Mutating a nanobody against a DUF1249 domain-containing protein

The target is a DUF1249 domain-containing protein: MSAVLDSRQALLPGRFGFLMGLYAENYHRLVRLFAPQELPPGFYLSSVDDGLDVRLQVQERHPYTLELELTYNFVDAHTGQPSPSAQLRMYTDAHVAEALHCHPGRHLWQVLGPFPPAHTVLQHRLRMNGFLSRWLEYLAEQGHSKGTLERLEDHQSPDEALQEPPNEPL

The starting nanobody, numbered sequentially rather than by an antibody scheme, is: ELQLVESGGGLVQAGGSLTVSCAASGFTEKYHSDGWSRQAPGKERELVAYIKVKGSTLYEDTVKGRFTISRDNAKNTLYLQMNSLKPEDTAMYYCARLDFYGPLRIYWGQGTQVTVSG

In silico complex, binder last:
């Protein structure tokens, strides 16, 4: 590549390389945490003794990509706002995963509007994927794993709704 | 329509006890978590107690040992038993529900006032 860059653009390739590294690390962390590439579409709950519940939704599967939503299912104790959620895409052939957007009480995580400058997009992606990286590490530290993940069944019949659900999921 | 309606708030002396209740109506999801949050004048809303889908509970540190959250799924009612109340517990108490199946939404009640004097 022979393009001449000004000093601001020269800094962008370094940050872009860091973002690509985050994508690869987040893929690896997702595989270790829940192995979503092994899961059929559906809703999954992970619950650990002293930690918050986590929901994983496997939304769509394609030959080389997987659409997911990962959410704390808890109201933020300090702010009273919804816990964060992240829409994720895993590229199983390239071994990368990215956070496409986060909806943690929409206005806190939605910043850009239409047609933002490239450096603003890169900064936003760095924040989101950096947050995802720390979040996945935290979940693993709290004890979340494929072993704590349970698939939720579809809606129960009205007759079953009159009884306590089983303690064992699914 | 989906509703959460709190009741049982009131005035109580420091050291006393009070139970607030939250009646849920219109909800059909079996997989849900529920919680109690509070908001004192001029402060942000804070979660004080939470009961997970499978029934285990979490408490904010300052209420641990004094407050007990419980849930009666047959009556679709959430409770908060508050003991050893302090003036610092004075707040509007809101119940909340989070359904785990389908779109993520948090449902809030209108709140019930708890005032601790002394």
């Amino acid at each position: 590549m022979s393009a001449v860059l000004d000093s601001r653009q020269a800094l962008l390739p370094g940050r872009f390389g860091f973002l690509m590294g985050l994508y690869a690390e987040n893929y690896h962390r997702l595989v270790r945490l829940f192995a979503p590439q092994e899961l059929p579409p559906g809703f999954y709950l992970s619950s650990v003794d002293d930690g918050l519940d986590v929901r994983l939704q496997v939304q769509e599967r394609h030959p080389y990509t997987l659409e997911l939503e990962l959410t704390y299912n808890f109201v933020d104790a300090h702010t009273g706002q919804p816990s964060p959620s992240a829409q994720l895409r895993m590229y199983t052939d390239a071994h990368v995963a990215e956070a496409l957007h986060c909806h943690p009480g929409r206005h806190l995580w939605q910043v850009l509007g239409p047609f933002p400058p490239a450096h603003t997009v890169l900064q936003h992606r760095l924040r989101m994927n950096g947050f995802l990286s720390r979040w996945l590490e935290y979940l693993a530290e709290q004890g979340h794993s494929k072993g704590t993940l349970e698939r939720l069944e579809d809606h129960q019949s009205p007759d079953e709704a009159l009884q306590e659900p089983p303690n064992e999921p699914l | 329509e989906l509703q959460l309606v709190e009741s049982g708030g009131g005035l109580v002396q420091a050291g006393g006890s009070l139970t607030v209740s939250c009646a849920a109506s219109g909800f059909t999801e079996k997989y849900h978590s529920d919680g109690w949050s509070r908001q004192a004048p001029g402060k942000e809303r804070e979660l004080v107690a939470y009961i997970k889908v499978k029934g285990s509970t979490l408490y904010e540190d300052t209420v641990k040992g004094r407050f007990t959250i419980s849930r009666d799924n047959a009556k679709n009612t959430l409770y908060l038993q508050m003991n050893s109340l302090k003036p610092e517990d004075t707040a509007m108490y809101y119940c909340a529900r989070l359904d785990f199946y389908g779109p993520l939404r948090i449902y809030w009640g209108q709140g019930t006032q708890v005032t601790v004097s002394g």

All structures and binding effects described here, however plausible, are computed and not measured.

Round 1 makes K52W in CDR2, which ranks worse, so the start remains the working design. K52 hydrogen-bonds to the target's S47 and the backbone of V48 and G51, and forms a salt bridge with D53. The tryptophan variant cannot be placed reliably. A bulky, neutral ring probably suits this acidic loop less than a flexible, charged amine does.

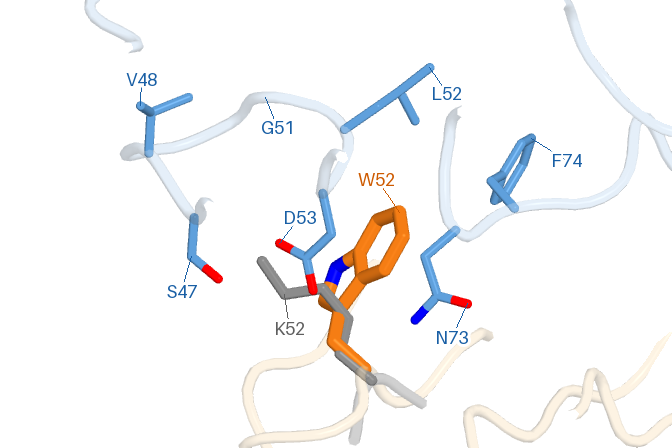
K52W near target S47, V48, G51 and D53, with the old side chain gray, the new one orange and target residues blue. Each close-up shows one of several predicted models, with close polar atoms joined by dashes; a bond that most other predictions lack is treated as absent in the text.

Round 2 tries Y31G+K54N, a large predicted loss. Y31 in CDR1 rests on target L152, while K54 in CDR2 pairs with target E150. The mutations remove a ring and a charge, and no dependable complex emerges. Either or both could be responsible.

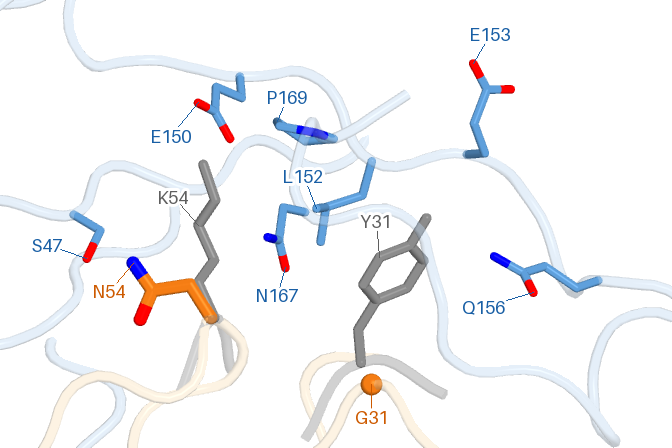
Y31G+K54N, laid onto the earlier design's pose, near target E150 and L152.

In round 3, L104F in CDR3 ranks better and becomes the working design. Leucine touches target R55 and T71, and phenylalanine additionally reaches N73 and P82. The binder shifts, bringing its L98 against target F74 and V75, while its F100 trades target D53 for F43. The longer side chain seems to cover this patch more fully.

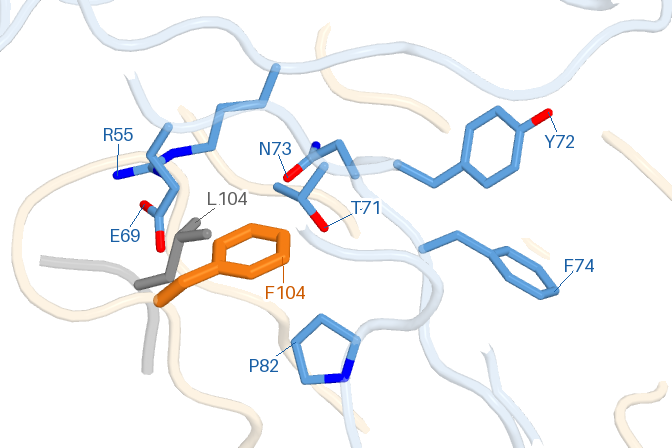
L104F among target R55, T71, N73 and P82.

Round 4, T28V+V53Y, is predicted to bind far more weakly and is dropped. T28 in CDR1 has no lasting target contact, whereas V53 in CDR2 lies against target L45. Tyrosine may be too large there, but the variant's placement is uncertain and a role for T28V cannot be excluded.

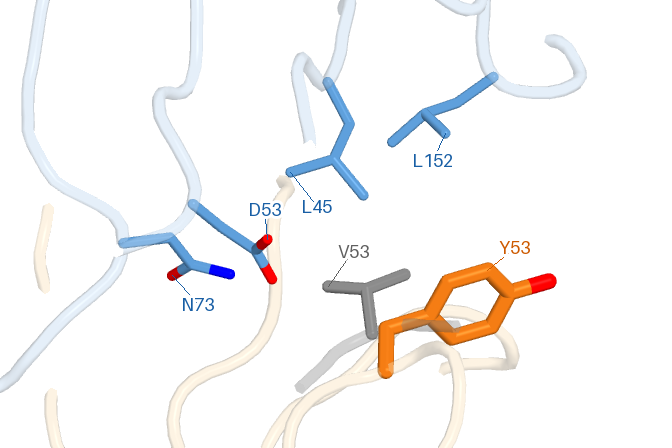
V53Y beside target L45, D53 and L152.

Round 5 brings S33N+Y50E and ranks far worse. S33 in CDR1 only grazes target N73, but Y50 in CDR2 hydrogen-bonds to that residue's backbone and leans on target F74. The variant has no trustworthy modelled position. Glutamate may be unwelcome near the target's acidic D53, although the pair does not isolate it.

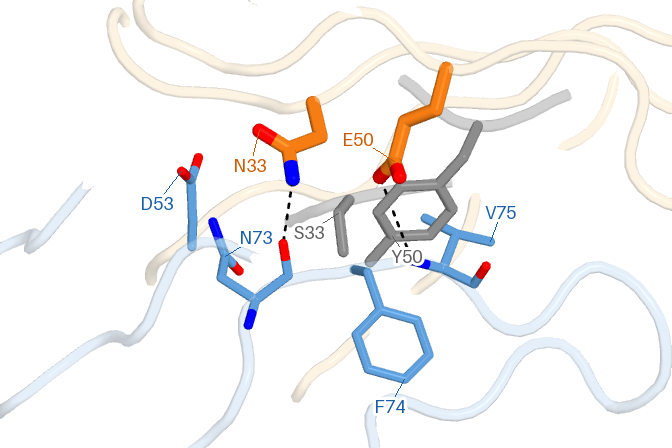
S33N+Y50E near target D53, N73 and F74.

In round 6, F100I in CDR3 is computed to be unfavorable. Isoleucine keeps the backbone hydrogen bond to target R55 and the packing with L45, R55, N73 and L152, but misses F43. The binder's Y101 also loses a hydrogen bond to target L152, and its F104 leaves R55. New contacts from binder K30 and Y31 to target E153 apparently do not compensate.

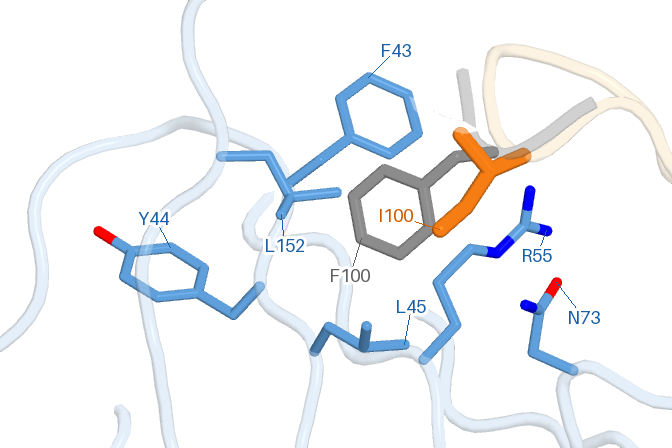
F100I among target F43, L45, R55 and L152.

Round 7 combines Y31F+F100Y, for a large predicted loss. One hydroxyl disappears from the ring on target L152, and another appears on the ring beside target F43 and L45. Burying a polar group there could be costly, but without a reliable complex the cause stays open.

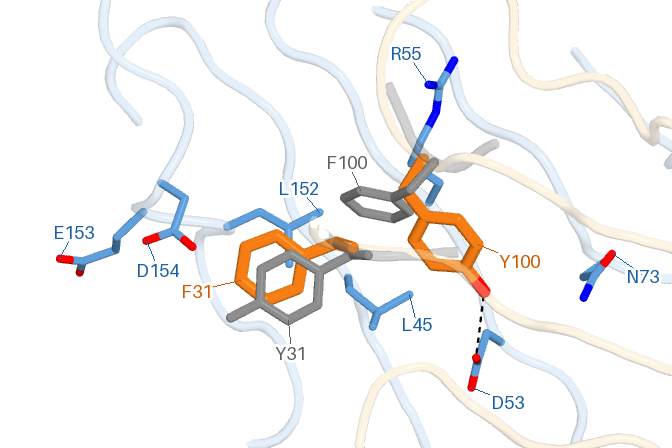
Y31F+F100Y near target L45, R55 and L152.

Round 8 tests F100L alone, and it ranks far worse, leaving the L104F variant as the working design. Leucine is hydrophobic like the ring it replaces beside target F43, L45 and L152, yet no convincing binding mode results. Since isoleucine costs less, shape appears to matter as well as hydrophobicity.

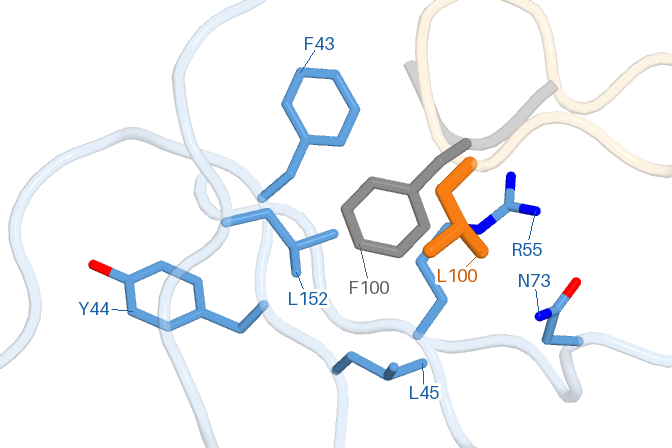
F100L beside target F43, L45, R55 and L152.

With S56G+I106V, round 9 gives a predicted gain, and both mutations are kept. Position 56 in CDR2 has no steady contact before or after. In CDR3, the smaller V106 retains target V75 and adds G80. A closer fit there or a freer CDR2 backbone could explain the gain.

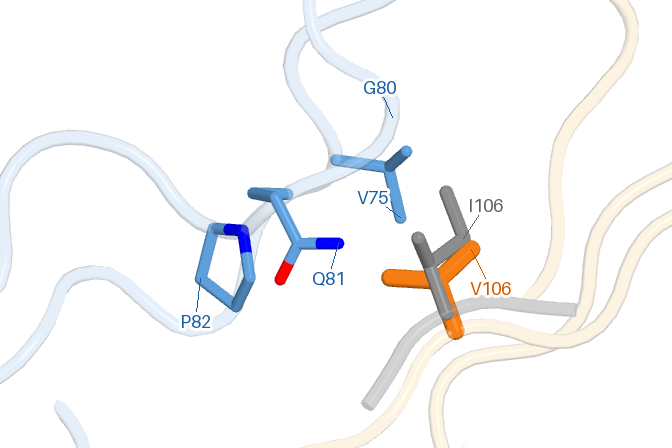
I106V near target V75, G80 and P82.

Round 10 makes F104M, which is predicted to bind more tightly and joins the working design. Methionine touches the same target residues as phenylalanine, R55, T71, N73 and P82, while binder K54 loses contact with target L45. The contacts do not explain the gain, though a flexible chain may settle more easily than a ring.

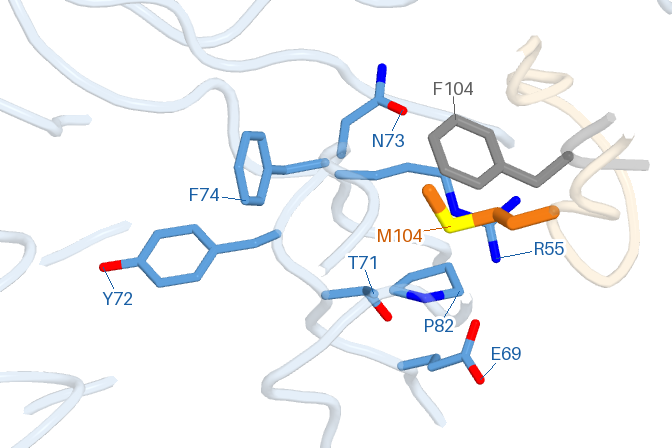
F104M among target R55, T71, N73 and P82.

In round 11, M104I ranks worse, so methionine stays. Isoleucine holds target R55, T71 and P82 but gives up N73, which binder F100 now touches. The salt bridge from binder K52 to target D53 disappears, as do hydrogen bonds from binder Y101 to the backbone of target L152 and E153. Like the original leucine, this branched side chain may lack reach.

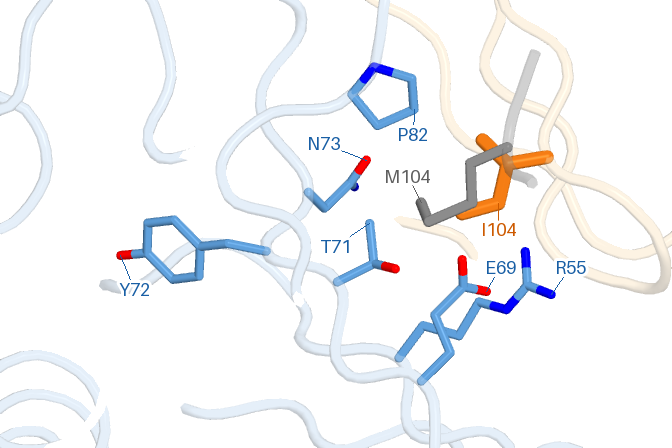
M104I beside target R55, T71, N73 and P82.

Round 12, K54D+F100V, is computed to be strongly unfavorable and is set aside. Position 54 exchanges its salt bridge with target E150 for a negative charge close to target D53. Valine keeps its hold on target R55 but loses F43, Y44, L45 and L152, and the neighboring binder Y101 also loses contacts. Repulsion and reduced packing are both plausible causes.

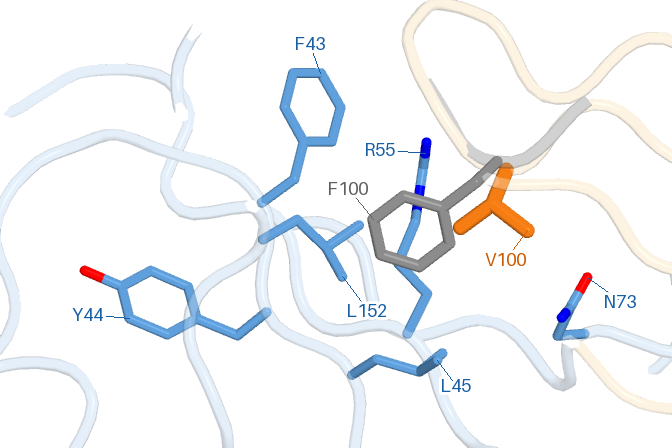
F100V near target F43, Y44, L45 and R55.

Round 13 pairs Y50V+F100I and ranks better, making a new working design. V50 gives up the tyrosine's contacts with target N73 and F74, and I100 keeps only target R55. The binder shifts: its Y31 gains a hydrogen bond to the backbone of target E153, its R45 meets target A77, and its L58 meets target L52, although K52 loses its salt bridge.

F100I alone is unfavorable in round 6, so its effect may depend on its surroundings. Removing both rings perhaps lets the nanobody reseat, but the working design has also changed since then, and neither mutation can take sole credit.

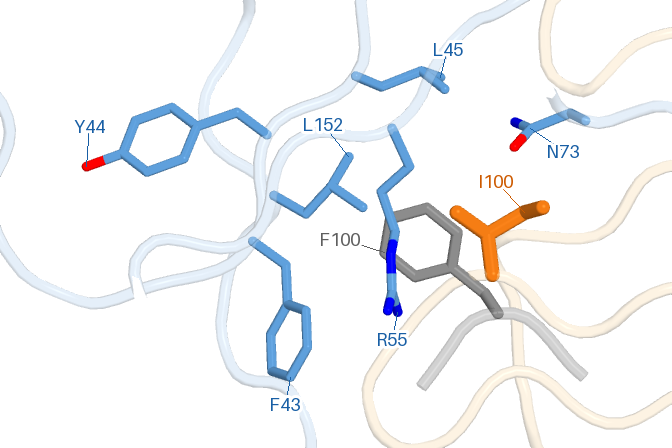
F100I with target F43, L45, R55 and N73.

In round 14, Y101R in CDR3 is a predicted loss. Tyrosine spreads over target F43 and the stretch from L152 to H155. In a shifted complex, arginine keeps only F43 and a hydrogen bond to the backbone of D154. The ring's broad packing seems worth more than a positive charge, even beside acidic residues.

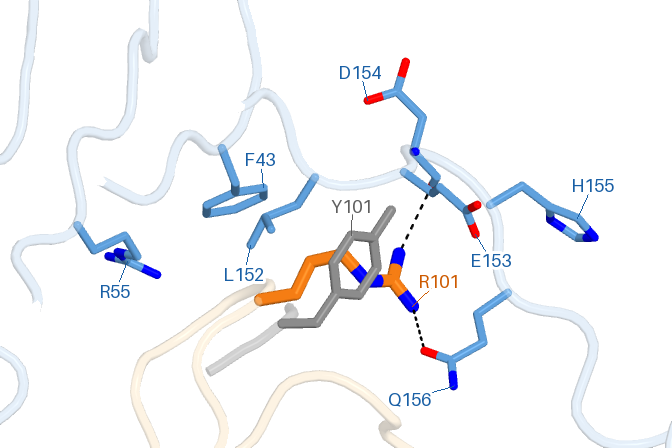
Y101R near target F43, L152, E153, D154 and H155.

Round 15 tries Y31K, predicted to bind far more weakly. Tyrosine lies on target L152 and H155 and hydrogen-bonds to the E153 backbone, whereas lysine merely brushes L152 and E153. The binder moves, gaining contacts at target N73 and F74 but losing others at A77, V75 and R55. This suggests that the tyrosine helps hold the nanobody's orientation.

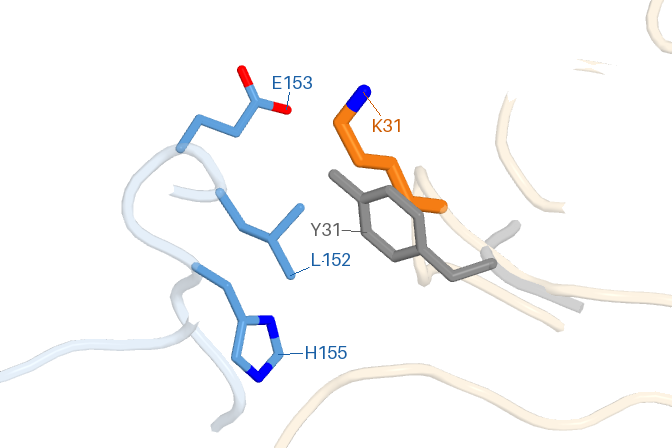
Y31K beside target L152, E153 and H155.

Round 16 makes G102L in CDR3, which ranks far worse and is not kept. Glycine's backbone hydrogen-bonds to target R55, while leucine finds no stable contact. The binder shifts, and its Y101 comes off target L152. The loop probably needs glycine's small size or backbone freedom here.

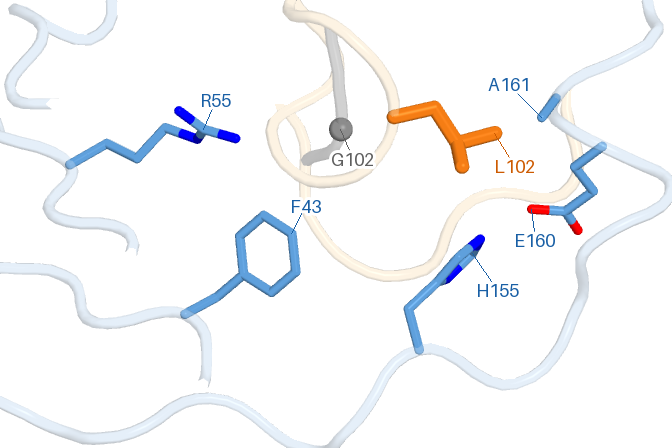
G102L near target F43, R55 and H155.

The best design comes from round 13. It carries Y50V+S56G+F100I+L104M+I106V relative to the start, ranks far better than the start, and has a confidently predicted interface.

Its sequence is: ELQLVESGGGLVQAGGSLTVSCAASGFTEKYHSDGWSRQAPGKERELVAVIKVKGGTLYEDTVKGRFTISRDNAKNTLYLQMNSLKPEDTAMYYCARLDIYGPMRVYWGQGTQVTVSG

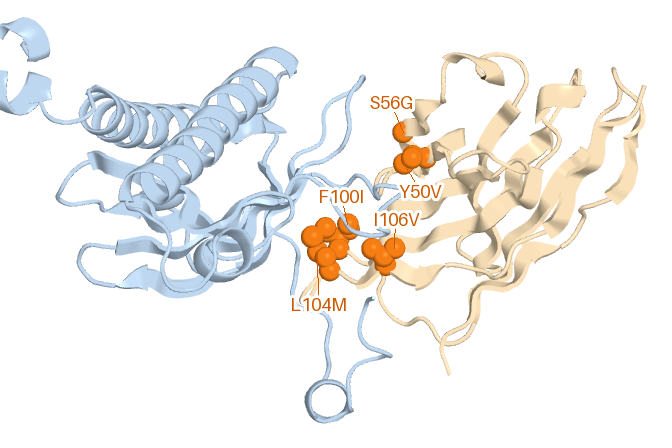
The whole final complex, with the target pale blue, the binder pale orange and side chains that differ from the start as orange spheres.

The predictions favor a binder with tyrosines at 31 and 101 covering the target's L152 to H155 loop, and with backbone hydrogen bonds from position 100 and G102 to target R55. At 104 they prefer long, flexible methionine against target R55, T71 and P82, ahead of phenylalanine, leucine or isoleucine. In CDR2 they favor K52 at the target's V48 to D53 loop. Binder K54 opposite target E150, V53 on target L45 and V106 on target V75 also belong to the favored interface, though these positions are varied only in pairs.

The predictions disfavor tryptophan at 52, basic residues in place of the tyrosines at 31 and 101, leucine at 100 or 102 and, less certainly, acidic residues at 50 or 54. Position 100 is best judged in context: phenylalanine ranks highest among variants that keep Y50, while the best design has isoleucine together with V50.